# Nanobody mutations at a helical face of YmgB/AriR

The binder, a nanobody, covered a mostly helical surface of the biofilm development protein YmgB/AriR, where hydrophobic side chains lay among charged ones beside a short polar loop. All structures and binding effects described here came from computation rather than experiment.

Target sequence: MSIHYLTDSETQNLEKVSIVLGRCVIDLLVRKKIVNTDNILSQIVAEMEKSSDSDEFQLYRTTLEFVGTLSK

Starting nanobody: QVQLQESGGGLVQAGGSLRLSCAASGTIKNIIAMGWYRQAPGKERELVAGILRSGSLIYADSVKGRFTISRDNAKNTVYLQMNSLKPEDTAVYYCAVMIINISGRNPFKDYWGQGTQVTVSS

Numbering ran sequentially along each chain, not by an antibody scheme. Each step mutated the parent, the best binder up to that point.

## L52N, I58E and I100L

In CDR2, L52 packed on target E49, S51 and F57, and I58 on target S51–D53 and F57. I100 in CDR3 touched target V45. Predicted binding was greatly impaired, and no reliable pose emerged. A glutamate near target D53 may have been repelled.

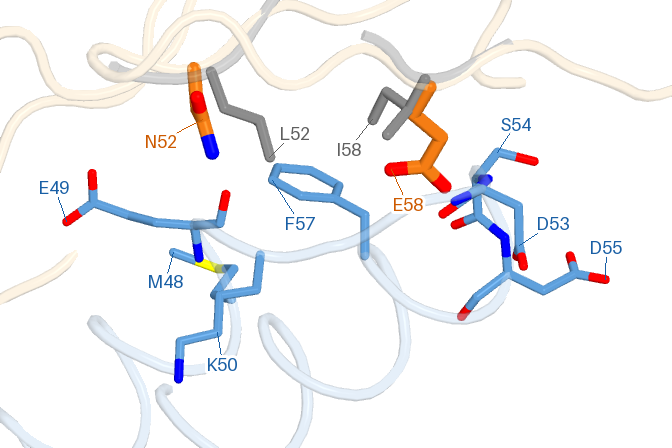
I58E and L52N overlaid on the parent's pose near target E49, D53 and F57, with old side chains gray, new ones orange and target residues blue. Here and below, any dashes link polar atoms that lie close in one sampled model; some don't hold up in repeat predictions, and the text doesn't count them.

## L52T, I100F and F108T

Besides L52 and I100, this step changed CDR3's F108, which lay against target R61, L64 and E65. With these mutations, the binder plausibly bound worse in the model. T52 hydrogen-bonded to the target E49 backbone but left F57, and T108 kept only target L64. F100 reached target L41, V45 and L64, apparently without offsetting the lost packing.

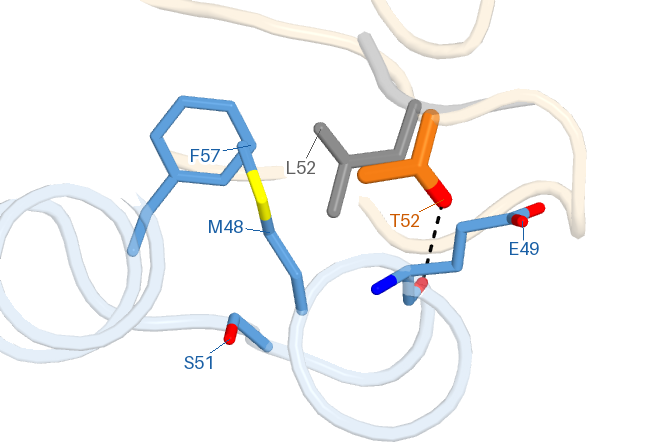
L52T near target M48, E49, S51 and F57.

## I32F, R53Y and D110S

I32 in CDR1 touched target V45, M48 and E49. R53 (CDR2) and D110 (CDR3) formed salt bridges with target E49 and R61, respectively. Introducing the mutations was predicted to weaken binding sharply. Without a dependable pose, crowding by the aromatic rings could not be distinguished from lost charge pairing.

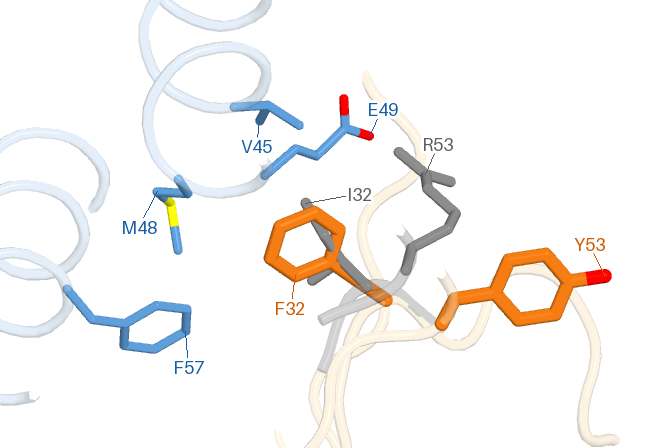
I32F and R53Y near target V45, M48, E49 and F57.

## R53I, I102L and D110Y

R53 and D110 supplied those salt bridges, while I102 in CDR3 rested on target D38 and L41. According to the model, these mutations likely diminished binding greatly. The binder could not be placed reliably, leaving the cause unresolved.

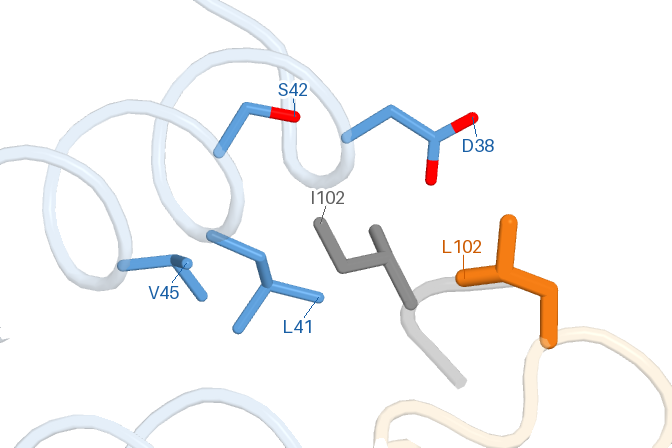
I102L overlaid on the parent's pose near target D38, L41, S42 and V45.

## S56R, I58V and I102L

S56 in CDR2 only grazed target E49–S51, I58 covered the target loop and F57, and I102 met target D38 and L41. Predicted engagement was reduced relative to the parent. R56 hydrogen-bonded to the target E49 backbone, V58 touched target S54 and F57, and L102 touched target L41 and S42. Binder R53 and S54 stopped packing on target E49, suggesting that CDR2 had shifted.

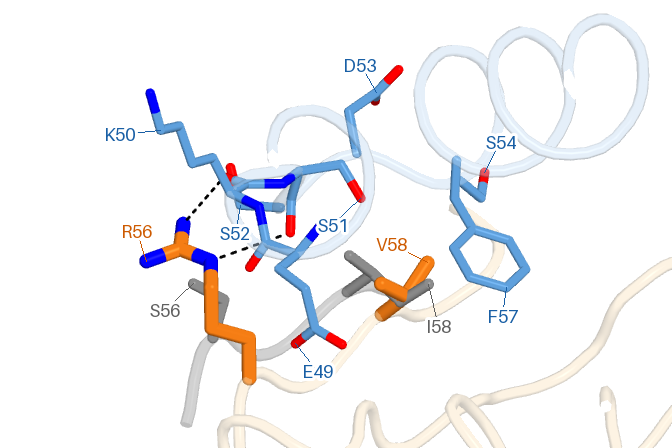
I58V and S56R beside target E49–S54 and F57.

## S56R, I100V and F108A

S56 lay at the interface edge, I100 on target V45, and F108 across target R61, L64 and E65. This variant's computed binding was weaker than the parent's. R56 hydrogen-bonded to the target K50 backbone, V100 moved to target L64, and A108 scarcely reached the target. Removing the ring probably left that helix poorly covered.

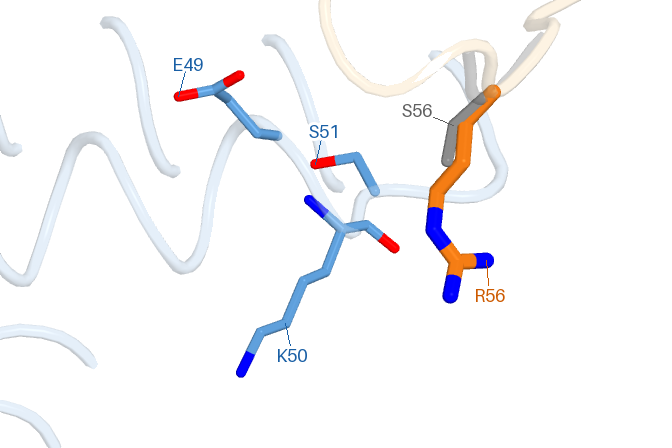
S56R beside target E49, K50 and S51.

## I58V and D110T

I58 sat on the target loop and F57, and D110 paired with target R61. Predicted binding improved, and this variant became the parent. V58 packed on target S52–S54 and F57. T110 hydrogen-bonded to target R61 and E65, and binder framework Y37 gained hydrogen bonds to target Q58 and R61. A neutral hydroxyl may have suited these oppositely charged neighbours better than aspartate, although neither mutation was tested alone.

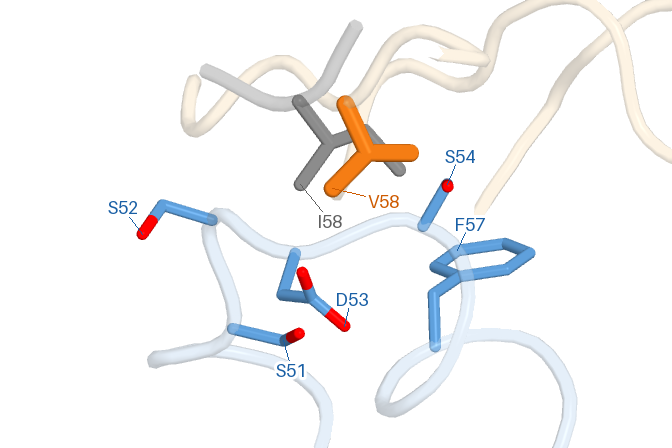
I58V against target S51–S54 and F57.

## I32V, L57I and V58T

I32 now packed on target V45, L57 in CDR2 brushed target S52, and V58 covered the loop and F57. With these mutations in place, modelled binding was worse. V32 and I57 kept similar contacts, while T58 hydrogen-bonded to the backbone of target S52 and S54. Binder Y59 lost its backbone hydrogen bond to target S54, so the added polarity may only have traded one interaction for another.

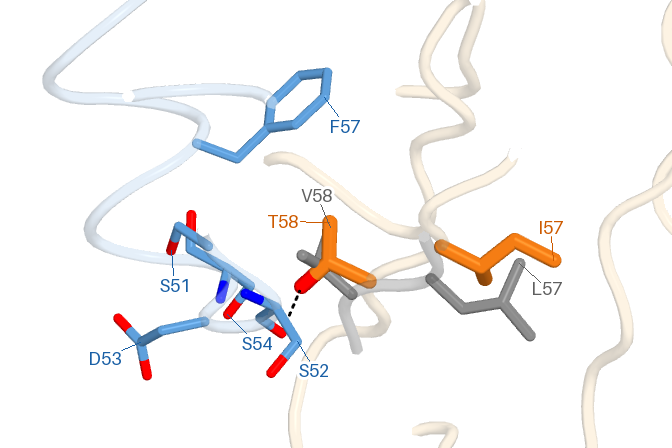
V58T and L57I near target S52, S54 and F57.

## Y59S and P107F

Y59 in CDR2 bonded through its backbone to target S54, and P107 in CDR3 packed on target L41 and G68. The substitutions were expected to weaken binding. S59 only skimmed target S54, and F107 found no stable contact. Compact, rigid proline probably fitted against the glycine better than phenylalanine could.

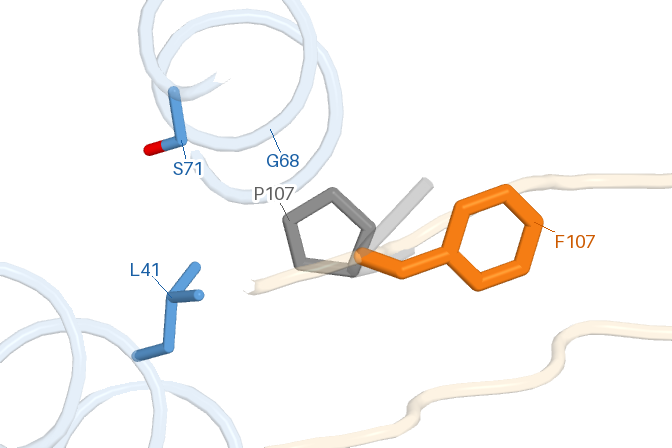
P107F near target L41, G68 and S71.

## L52K, I100L and I102L

L52 packed on target M48, E49 and F57, I100 on target V45, and I102 on target D38, L41 and S42. The model indicated that these mutations likely enhanced binding, and they were carried forward. K52 retained leucine's packing partners and hydrogen-bonded to the backbone of target M48, E49 and S51. Lysine plausibly combined a nonpolar stem with an amine that capped the helix end, though its contribution was not isolated. Both new leucines touched target L41, and binder S103 gained a backbone hydrogen bond to target D38. Binder R53 exchanged its salt bridge with target E49 for a backbone hydrogen bond.

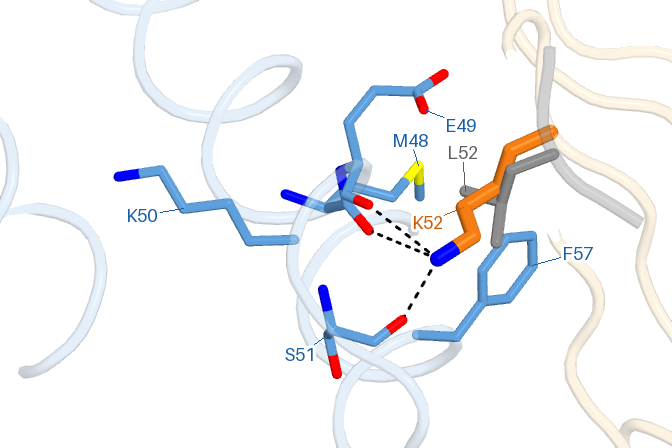
L52K beside target M48–S51 and F57.

## A33T, L102F and T110I

A33 in CDR1 touched target F57, L102 touched target D38 and L41, and T110 bonded to target R61 and E65. Predicted engagement fell far below the parent's, with no trustworthy pose. Isoleucine lacked threonine's hydroxyl, and the larger residues at 33 and 102 may have crowded the interface.

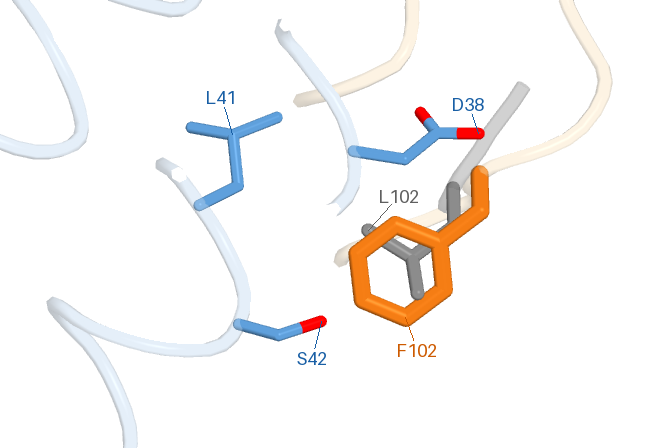
L102F near target D38, L41 and S42.

## L102R, P107L and F108L

These CDR3 residues spanned target D38 and L41 (L102), L41 and G68 (P107), and R61, L64 and E65 (F108). The variant's computed binding was much weaker, although R102 formed a salt bridge with target D38 and L107 reached target S71. Positions 100 and 102 both stopped packing on target L41, and L108 missed target R61. The lost packing probably outweighed the new charge pair.

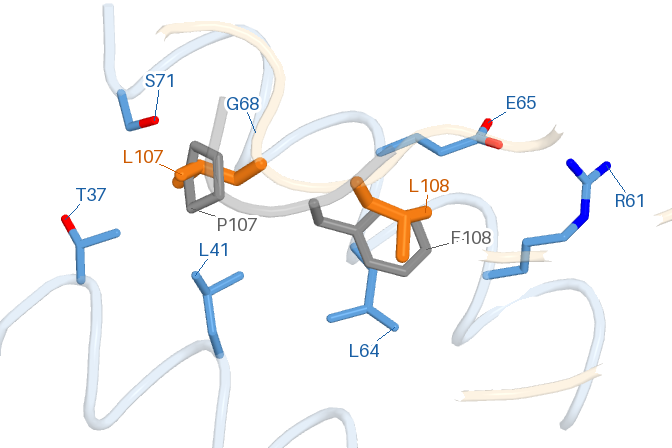
F108L and P107L near target L41, R61, L64, E65 and G68.

## S54Y, S56Y and M98W

In CDR2, S54 hydrogen-bonded to target E49, which S56 grazed. M98 in CDR3 packed on target F57 and R61. Predicted binding was severely impaired. Y54 merely packed on target E49, and Y56 made no lasting contact. W98 added target M48 and L64, but binder T110 lost its bond to target R61, suggesting that bulk disturbed the polar contacts.

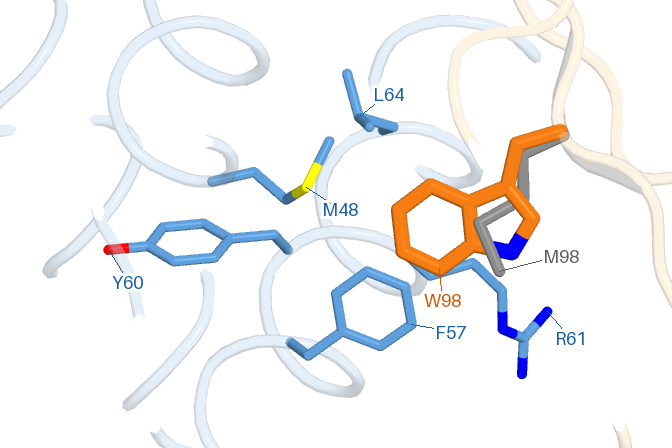
M98W among target M48, F57, R61 and L64.

## S103R, N106Y and T110Y

Within CDR3, S103 hydrogen-bonded to target D38, N106 to target K72, and T110 to target R61 and E65. With all three enlarged, the binder was predicted to bind far worse and had no convincing pose. The longer side chains may have been unable to reproduce those bonds.

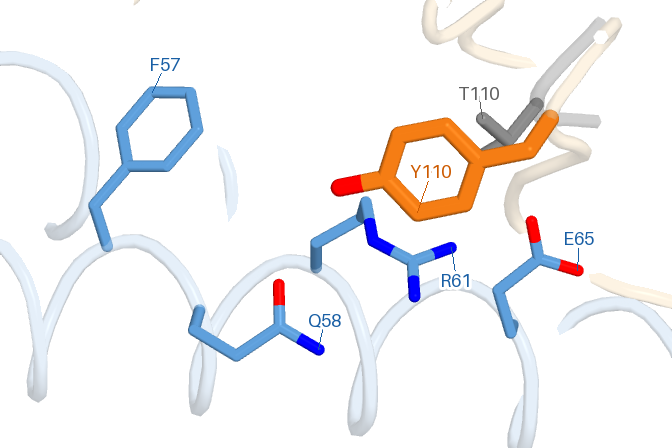
T110Y overlaid on the parent's pose near target F57, Q58, R61 and E65.

## V58L, N106V and K109L

V58 packed on target S52 and F57, N106 bonded to target K72, and K109 in CDR3 brushed target E65. These mutations were expected to weaken binding greatly. L58 added target D53, but V106 lost target K72 and L109 made no consistent contact. Binder K52 also let go of target M48, so both ends of the interface appeared to loosen.

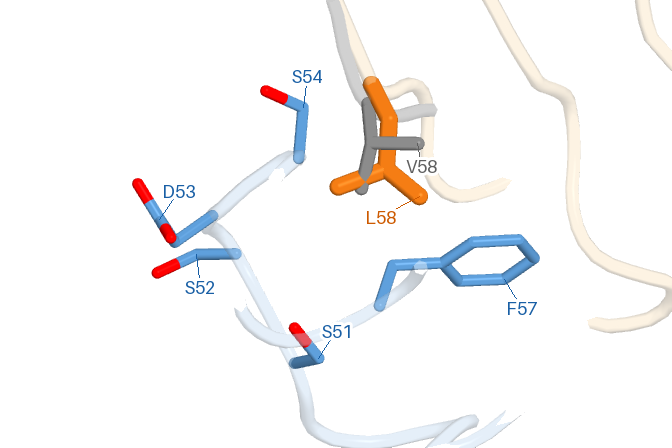
V58L against target S51–S54 and F57.

## S54R, F108H and T110H

Binder S54 bonded to target E49, while F108 and T110 shared target R61 and E65. By the model's account, the mutations likely diminished binding greatly. No credible pose remained to explain the loss.

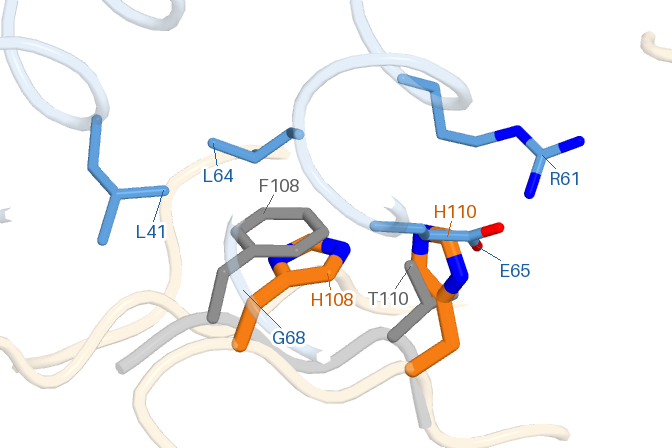
F108H and T110H near target R61, L64 and E65.

## Final design

The best design carried L52K, I58V, I100L, I102L and D110T. Its predicted binding was far better than that of the starting nanobody, with moderate confidence in the modelled interface.

Final sequence: QVQLQESGGGLVQAGGSLRLSCAASGTIKNIIAMGWYRQAPGKERELVAGIKRSGSLVYADSVKGRFTISRDNAKNTVYLQMNSLKPEDTAVYYCAVMILNLSGRNPFKTYWGQGTQVTVSS

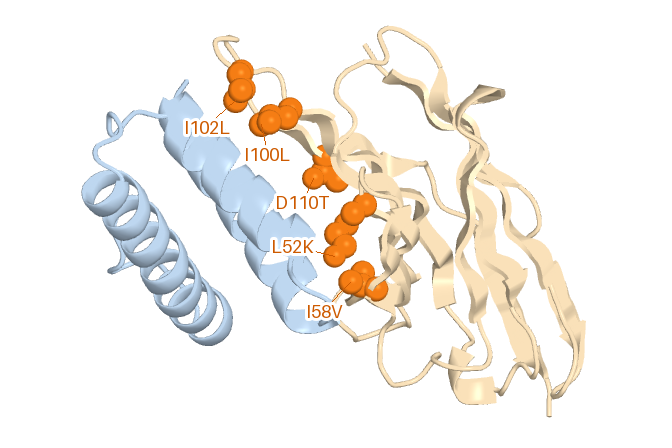
The final complex, with the target pale blue, the binder pale orange and side chains differing from the start as orange spheres.

## What the predictions favored

The predictions favored nonpolar cover for the target's helices: binder A33, L47, V58 and M98 on target F57, L100, L102 and P107 on target L41, and aromatic F108 across target R61, L64 and E65.

Around that packing, they favored lysine at binder position 52, against the target backbone at M48, E49 and S51. Small polar residues suited the rest of the rim, with binder S54 at target E49, S103 at D38, N106 at K72, and T110 between R61 and E65.

Changes to avoid were bulky replacements for those small polar residues, loss of F108 or P107, arginine at 56, and polar residues at 58. An added salt bridge or wider packing did not ensure better predicted binding. Because mutations always came in groups, each single-position preference remained an inference.